# A minibinder against a Chlamydiia diguanylate cyclase

The binder covered a patch of helices and adjoining loops on a diguanylate cyclase from Chlamydiia, where nonpolar side chains lay among charged and polar groups. All structures and binding outcomes described here were computed, not measured.

Target sequence: MTRFKPNKLPTLLLITDSPVTRVFFEEAVSKLEDYSLICSNSSIDAFDSMHKTYVSFIVIDENTPYIDLAVMCMKIRKLKEHQHTPILIITAHLKKSFTRRLLKAGATDFLREPLEQDEFFHRMEMANEIKKTKEKMSSLSSRFPVGPSQSTTMDERVVLDDRAVKLISNALADETALALLLIEIDQYDHFHKAHGTKAGSGLLLDFQDHLQKLMRGQDLLFSQKKGRFLVLLPRTSSKAAKFIAENIQESLEMVTFHSGEIAFNLTISIGLVTLDEEGSKTKSASFNFDRLMQAANNCLNEAKKKGNATVAHLPKRGSSS

Starting binder sequence: MSPELRQEFADARKAVTKMMKKYRSGELSKETSLQILDYRKGIYGPEVAAFVQKVMDIVRAAN

Backbone model:
């Protein structure tokens, strides 16, 4: 089997008969410098397009006539070249049974109507990350078909994120510093238990908004799990990173956060590591990301013993020449 | 000047003043101080970023 050669631009296939939805995606995709758009209004036309063109992303409007969404997803997944291609479903309603059935059929994620460009871009990014993770895990499985003797829960696994790995790869190639921070809201579990899931989610959204305002354009911010965030700061050495992390901690301590009508003050704990202290120039970016994540988690666990603290993995040996 | 812009300048002056005290005392190297200033420049709008750039230029030129 031969691979498709990459086109100059990856192609998003939109399946809809709605002119409003088509115009939304025409505008949104035009802002994605690296994507072209093909629109189909039936399953037959969609499969014809997938046959003629390398489609790298698929969006299906649930309102497209004569399409059974689950059947469509299953048919797409039977195509070898589309086993991992992202599939987003546009829907007005996210019911648990509906979403579970479509995820089983091969859907990747959902876009809730009314459509918003920032939500689409975010979901697209997440879907591409899922694809890359599945491709890497599938490749590892075929190289080592006998299963590993250990398993790790999702809460404890280092999440491989291609954007993070790319930043580390660039830092290694350019011989520049990079800092990685794990940030956790102190006592989030107690807040969640005391106020419930809705209030907890509102706090996380408000917290993430304030944290994002402390990030530069080139910085990356990821929400990992409830109350924990991953931050990457390119071109940032260990001493500068420690100062910056302490400033983030102090700045957020001064914020009054809101979830609905409830107002809160909170503190955070930060585990901080840097590529120039923990990294290895002879190892891959993926290896370095995993190493940094593990070291940062250890630092975060130490910070959490005190609360309202930053723990950095500083140079211990007069070492590294 | 808008209240938002006034707040950004106040925040920047406070943060830069704190960093410069550590630079003058020797606690922060020139290189580290420039990294911290570059970070602060990157979180602000263009007017406040220009102020931070002027401080960076002074630090860069110092012996």
């Amino acid at each position: 089997m031969t691979r498709f050669k990459p086109n100059k631009l990856p192609t998003l296939l939109l399946i809809t008969d709605s002119p409003v939805t088509r115009v939304f995606f025409e505008e949104a995709v035009s802002k994605l410098e690296d994507y072209s758009l093909i629109c189909s209004n039936s399953s037959i036309d969609a499969f014809d397009s997938m046959h003629k063109t390398y489609v790298s992303f698929i969006v299906i409007d649930e309102n497209t006539p004569y399409i059974d969404l689950a059947v469509m997803c299953m048919k797409i997944r039977k195509l070898k070249e589309h086993q991992h291609t992202p599939i987003l479903i546009i829907t007005a309603h996210l019911k648990k049974s509906f979403t579970r059935r479509l995820l089983k059929a091969g859907a990747t994620d959902f876009l809730r109507e009314p459509l918003e460009q920032d939500e689409f871009f975010h979901r697209m990014e997440m879907a591409n990350e899922i694809k890359k993770t599945k491709e890497k895990m599938s490749s590892l499985s075929s190289r080592f078909p006998v299963g590993p003797s250990q398993s790790t829960t999702m809460d404890e696994r280092v999440v491989l994120d291609d954007r993070a790995v790319k930043l580390i790869s660039n830092a290694l190639a350019d011989e520049t510093a990079l800092a990685l921070l794990l940030i956790e809201i102190d006592q989030y579990d107690h807040f969640h238990k005391a106020h419930g899931t809705k209030a907890g989610s509102g706090l996380l959204l408000d917290f993430q908004d304030h944290l994002q305002k402390l990030m530069r354009g080139q910085d990356l911010l990821f929400s990992q799990k409830k109350g924990r965030f991953l931050v990457l700061l390119p071109r940032t050495s260990s001493k500068a990173a420690k100062f910056i992390a302490e400033n983030i901690q102090e700045s957020l301590e001064m914020v009054t956060f809101h979830s609905g009508e409830i107002a809160f003050n909170l503190t955070i704990s930060i585990g901080l590591v840097t590529l120039d202290e923990e990294g290895s120039k002879t190892k891959s970016a993926s290896f370095n990301f995993d190493r940094l994540m593990q070291a940062a988690n250890n630092c975060l666990n130490e910070a959490k013993k005190k609360g309202n603290a930053t723990v950095a993995h500083l140079p211990k040996r007069g070492s590294s020449s | 000047m808008s209240p938002e812009l006034r707040q950004e300048f106040a925040d920047a002056r406070k943060a830069v003043t704190k960093m410069m005290k550590k630079y003058r005392s020797g606690e922060l190297s020139k290189e580290t101080s420039l990294q911290i200033l570059d970070y602060r420049k990157g979180i602000y709008g263009p007017e406040v970023a220009a102020f931070v750039q002027k401080v960076m230029d002074i630090v860069r030129a110092a012996n």

The binder had 63 residues, and every residue numbered above 200 belongs to the target. From the binder's first helix, K18 formed a salt bridge with E250, while M19 and K22 rested against F243, as did L28 in the following loop. Along the second helix, T32, Q35 and I36 gathered around A240, and Y39 and I43 reached the stretch from L214 to R216.

## The second helix and the loop before it

The edits K18R/Q35M/D38N lowered predicted affinity relative to the start. K18 had paired with target E250, and Q35 had hydrogen-bonded to S237, whereas D38 had no stable partner. Methionine cannot replace those hydrogen bonds, but the design could not be placed reliably on the target, and no single edit could be blamed.

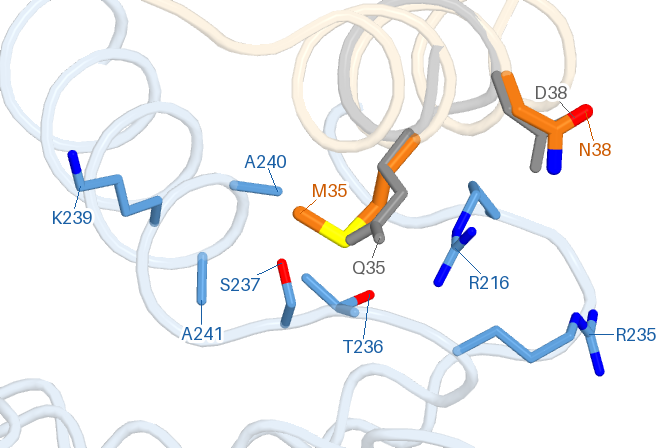
Q35M and D38N are overlaid on the earlier pose near target R216, S237 and A240, with old side chains gray, new ones orange and target residues blue. Here and below, any dashes link polar atoms that lie close in one sampled model; the text follows the consensus of the predictions, so the two can differ.

With Y39M, predicted affinity fell. The tyrosine had hydrogen-bonded to the backbone of target L214 and lain against R216, L233 and I244. No dependable binding geometry emerged for methionine, which suggested that the ring, its hydrogen bond or both mattered.

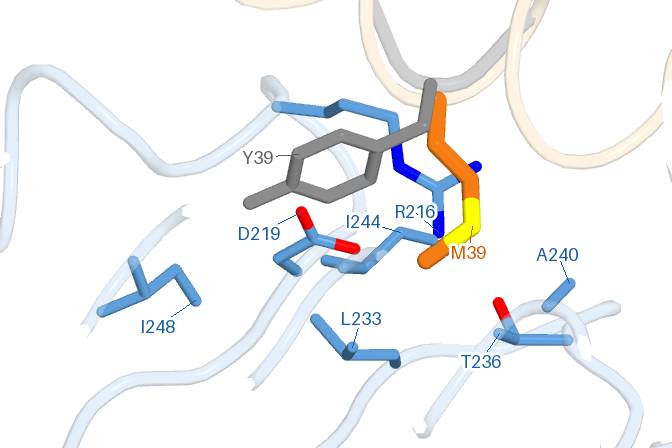
Y39M is overlaid on the earlier pose among target R216, L233 and I244.

L28F raised predicted affinity sharply. Leucine had touched only target F243, whereas phenylalanine reached K239 as well, and neighboring E27 gained a backbone hydrogen bond to K239. The broader ring probably fitted better against the target's aromatic ring and the nonpolar stem of its lysine. This became the best design so far, and L28F was carried forward.

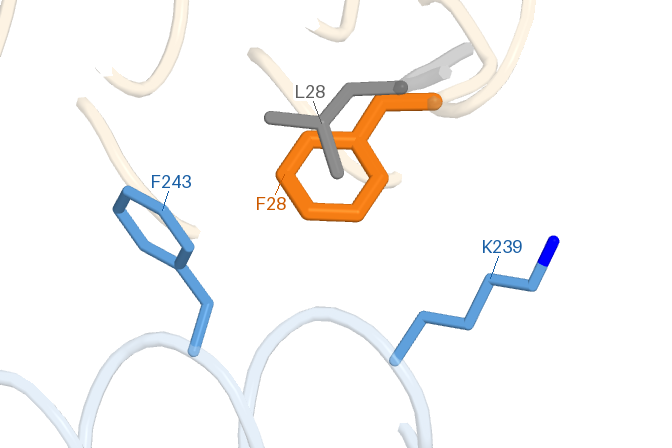
L28F is shown beside target K239 and F243.

Adding K41R left predicted affinity essentially unchanged. Neither side chain held a contact with the target, and although binder R40 gained a hydrogen bond to N247, the edit was not kept.

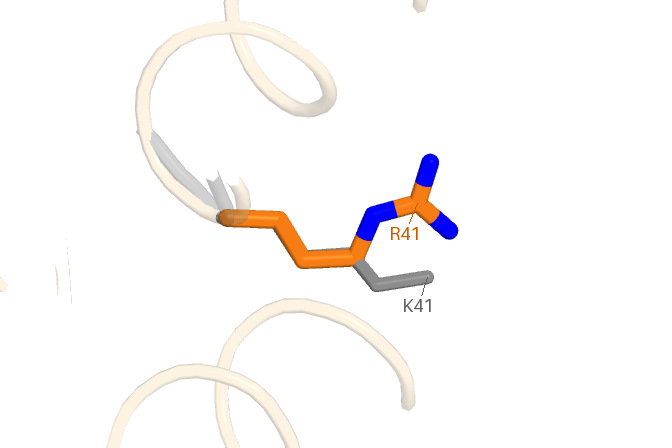
K41R is shown with no target residue near enough to draw.

Q35E was expected to reduce affinity. Glutamate kept the hydrogen bonds to target S237 and the contact with A240, but packed against S237 in place of T236. Elsewhere, the E27 bond to K239 disappeared, as did a salt bridge that binder D38 made with R216 in the best design so far. The added charge may have unsettled these surrounding contacts.

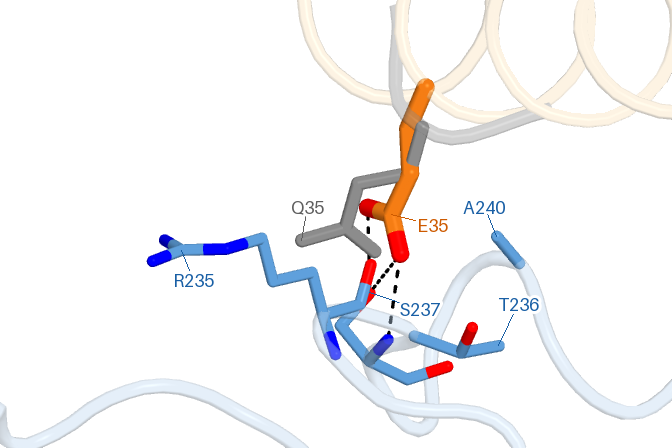
Q35E is shown with target T236, S237 and A240.

Y39W made little difference to predicted affinity and was not kept. Like tyrosine, tryptophan is aromatic and can donate a hydrogen bond, and it preserved the bond to the target's L214 backbone and the packing against R216 and I244. It also reached N247 and I248, and binder R40 bonded to N247, without evident benefit.

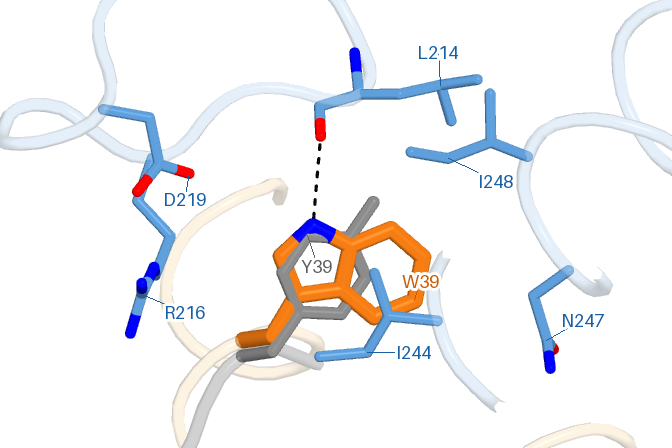
Y39W is shown among target L214, R216, I244, N247 and I248.

Predicted affinity fell steeply with I43Y. Isoleucine had nestled against target L214 and M215, but the tyrosine design had no convincing placement. A long ring with a polar tip may have been too bulky for this spot.

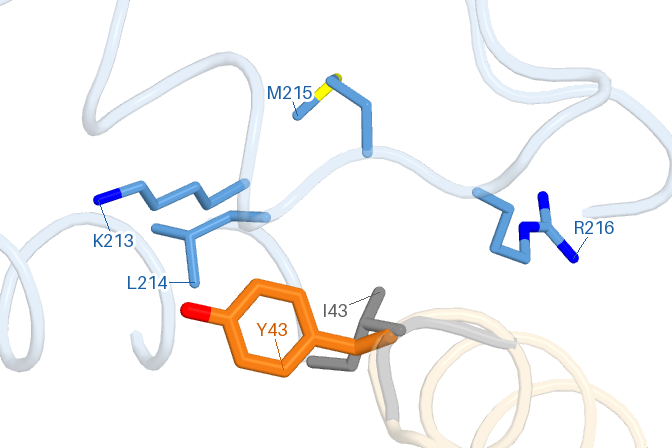
I43Y is overlaid on the earlier pose beside target L214, M215 and R216.

The E27L/F28H/Q35H design was far less likely to bind, by the model, and its position on the target was uncertain. The edits altered both loop residues that met target K239, along with the glutamine bonded to S237. A smaller, more polar ring at position 28 plausibly packed less well, although its effect was not isolated.

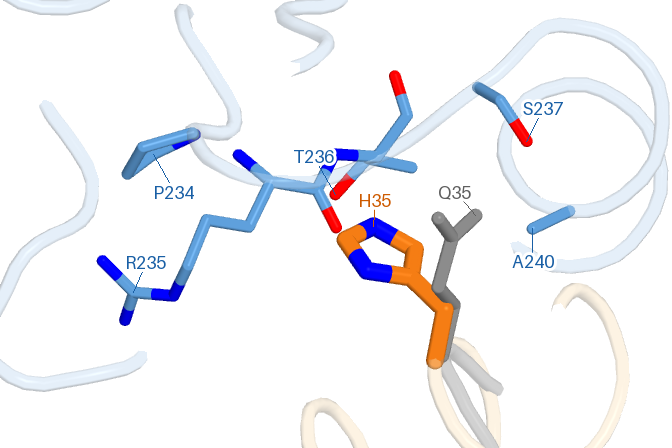
Q35H is overlaid on the earlier pose near target T236, S237 and A240.

## The rim near target N247 and L214

With R40L/K41R/F51W, predicted affinity increased greatly. The contacts did not explain why. Leucine at position 40 only grazed target N247, as arginine had, while positions 41 and 51, the latter in the third helix, made no lasting target contact before or after. Binder K22 even lost its contact with F243. Better packing within the binder was one possibility. K41R alone had been neutral, but the effects of the other edits were not separated. All three joined L28F in the best design so far.

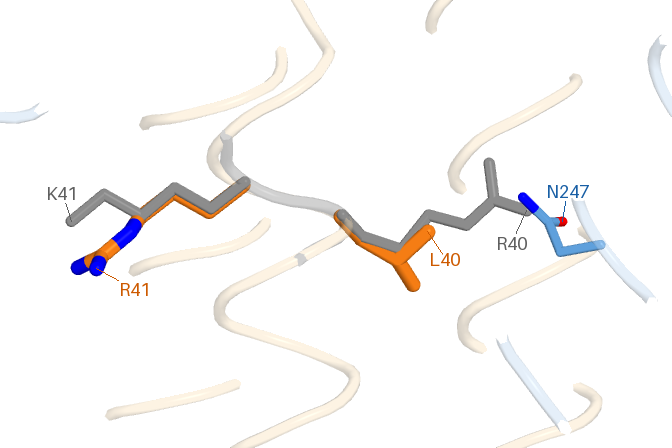
R40L and K41R are shown near target N247, with the old binder overlaid on the new pose.

I43F caused a large decrease in predicted affinity. Phenylalanine still touched target L214 but gave up M215, while Y39 lost its packing against L214 and Q35 its packing against T236. Since tyrosine had also fared badly here, the bulk or shape of the ring seemed a likelier problem than the hydroxyl group.

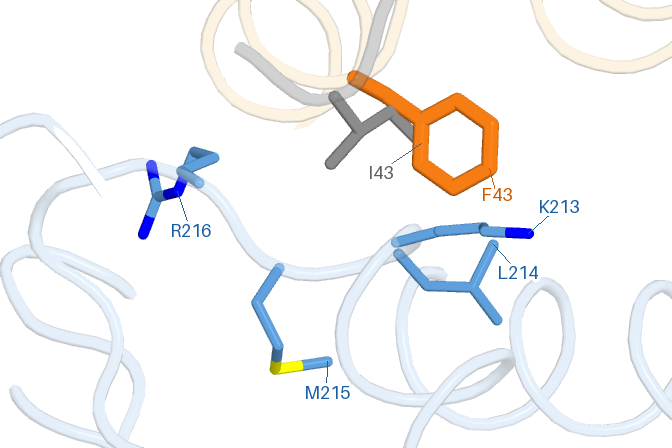
I43F is shown beside target K213, L214, M215 and R216.

Predicted affinity held about level with K18Q/L34I/Y39W, and the edits were not retained. Glutamine lost the salt bridge to target E250 but stayed against F243, and position 34 remained without a steady partner. Tryptophan kept the backbone hydrogen bond while trading packing against L214 for N247 and I248. The salt bridge therefore looked dispensable, unless another edit offset its loss.

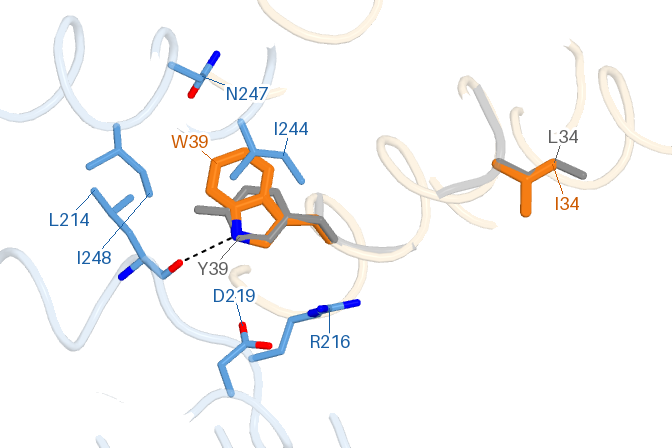
Y39W and L34I are shown with target L214, R216, I244 and I248, with the old binder overlaid on the new pose.

L40Y was expected neither to enhance nor to reduce affinity appreciably. Where leucine had brushed target N247, tyrosine lay against F243, but the binder shifted and Y39 lost its packing against L214. Gain and loss may have cancelled, and L40 stayed.

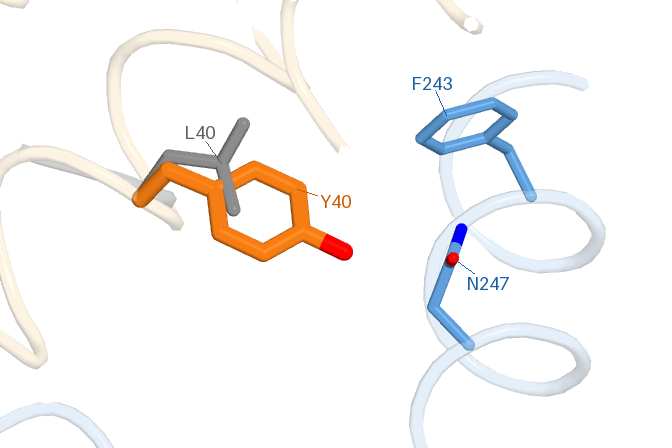
L40Y is shown near target F243 and N247, with the old binder overlaid on the new pose.

Y39W, now made alone in the best design so far, left predicted affinity much the same. Tryptophan preserved all of the tyrosine's contacts and added target N247 and I248. Touching more of the target evidently did not guarantee a better design, and tyrosine remained.

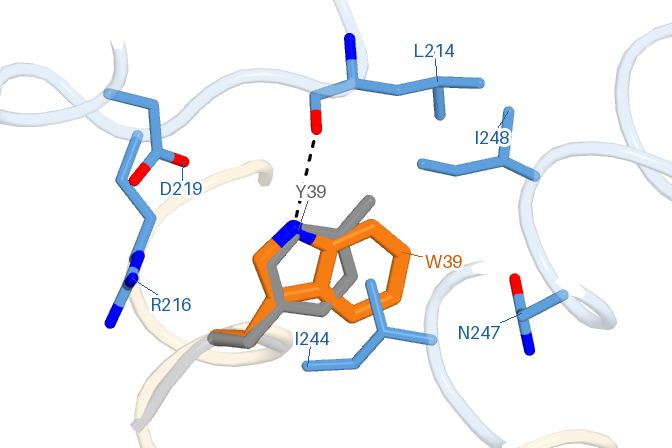
Y39W is shown with target L214, R216, I244, N247 and I248.

## The first helix and loop around target F243

A15L had little effect on predicted affinity. Alanine in the first helix had scarcely reached target F243 and N247, and leucine packed against both. There appeared to be room for a larger side chain but little reward for filling it, and alanine stayed.

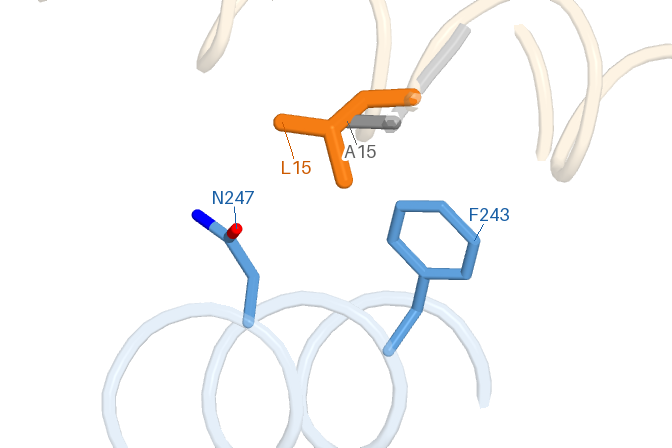
A15L is shown beside target F243 and N247.

Predicted affinity dropped sharply with A15K/F28Q/I43E, and no reliable complex emerged. The edits put a charge near target F243, removed the ring that lay against K239 and F243, and replaced the nonpolar partner of L214 and M215 with an acid. Burying polar groups is costly and probably contributed, though the share of each edit was unknown.

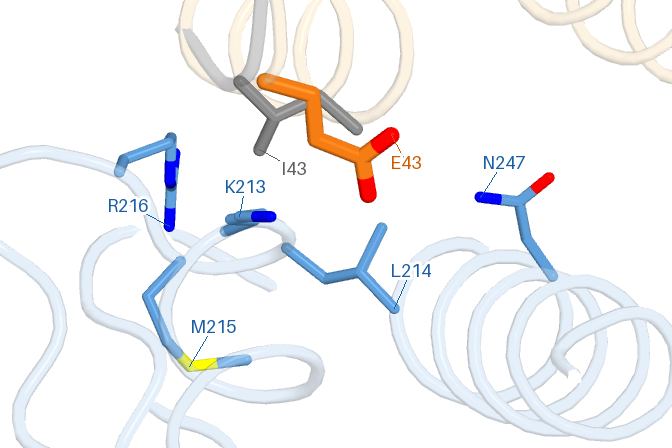
I43E is overlaid on the earlier pose near target L214, M215 and R216.

E27L/F28L/Q35H was expected to reduce affinity greatly. L27 only skimmed target K239, without the backbone hydrogen bond, and L28 held no stable contact. H35 lost the bonds to S237 and hardly met the target, while Y39 no longer packed against L214. The result agreed with the earlier benefit of F28, but any of the three edits could have added to the loss.

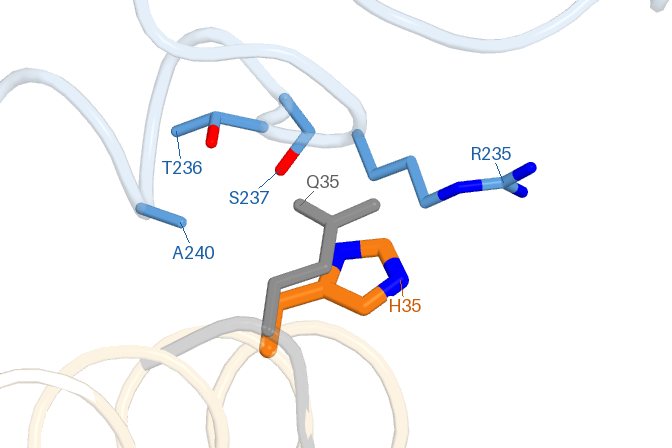
Q35H is shown with target R235, T236, S237 and A240.

With M19Y, predicted affinity decreased. Both side chains rested against target F243, so the contacts offered no clear explanation. Flexible methionine may simply have fitted that ring better than a rigid tyrosine did.

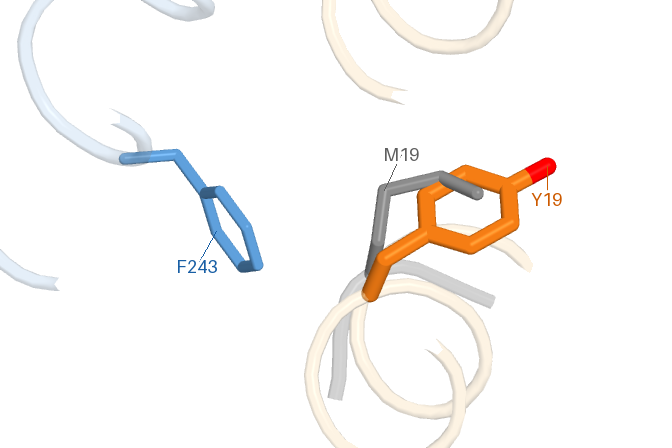
M19Y is shown beside target F243.

## The interface as a whole

The best design overall carried L28F/R40L/K41R/F51W. Its interface was modelled with confidence, and its predicted affinity was far above that of the start.

Final binder sequence: MSPELRQEFADARKAVTKMMKKYRSGEFSKETSLQILDYLRGIYGPEVAAWVQKVMDIVRAAN

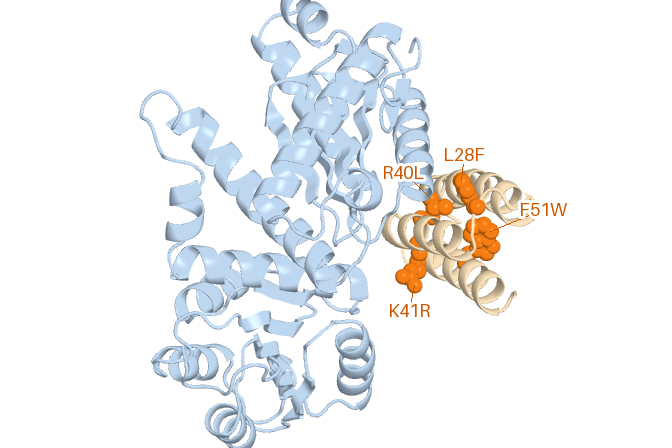
The final complex is shown with the target pale blue, the binder pale orange and the side chains that differ from the start as orange spheres.

The predictions favored a binder that covered target F243 and its neighbors K239 and A240, using phenylalanine at position 28 and methionine at 19, supported by T32 and I36, which were never varied. They also favored neutral glutamine at 35 to hydrogen-bond with target S237, an aromatic donor at 39, either tyrosine or tryptophan, for the L214 backbone, and compact isoleucine at 43 against L214 and M215. L40, R41 and W51 were favored as a set, despite making little direct contact.

Extra packing from positions 15, 39 or 40 brought no clear predicted gain. The changes to avoid were aromatic rings at 43, tyrosine at 19, methionine at 39 and glutamate at 35, along with leucine at 28 and, judging only from combined edits, polar side chains at 28.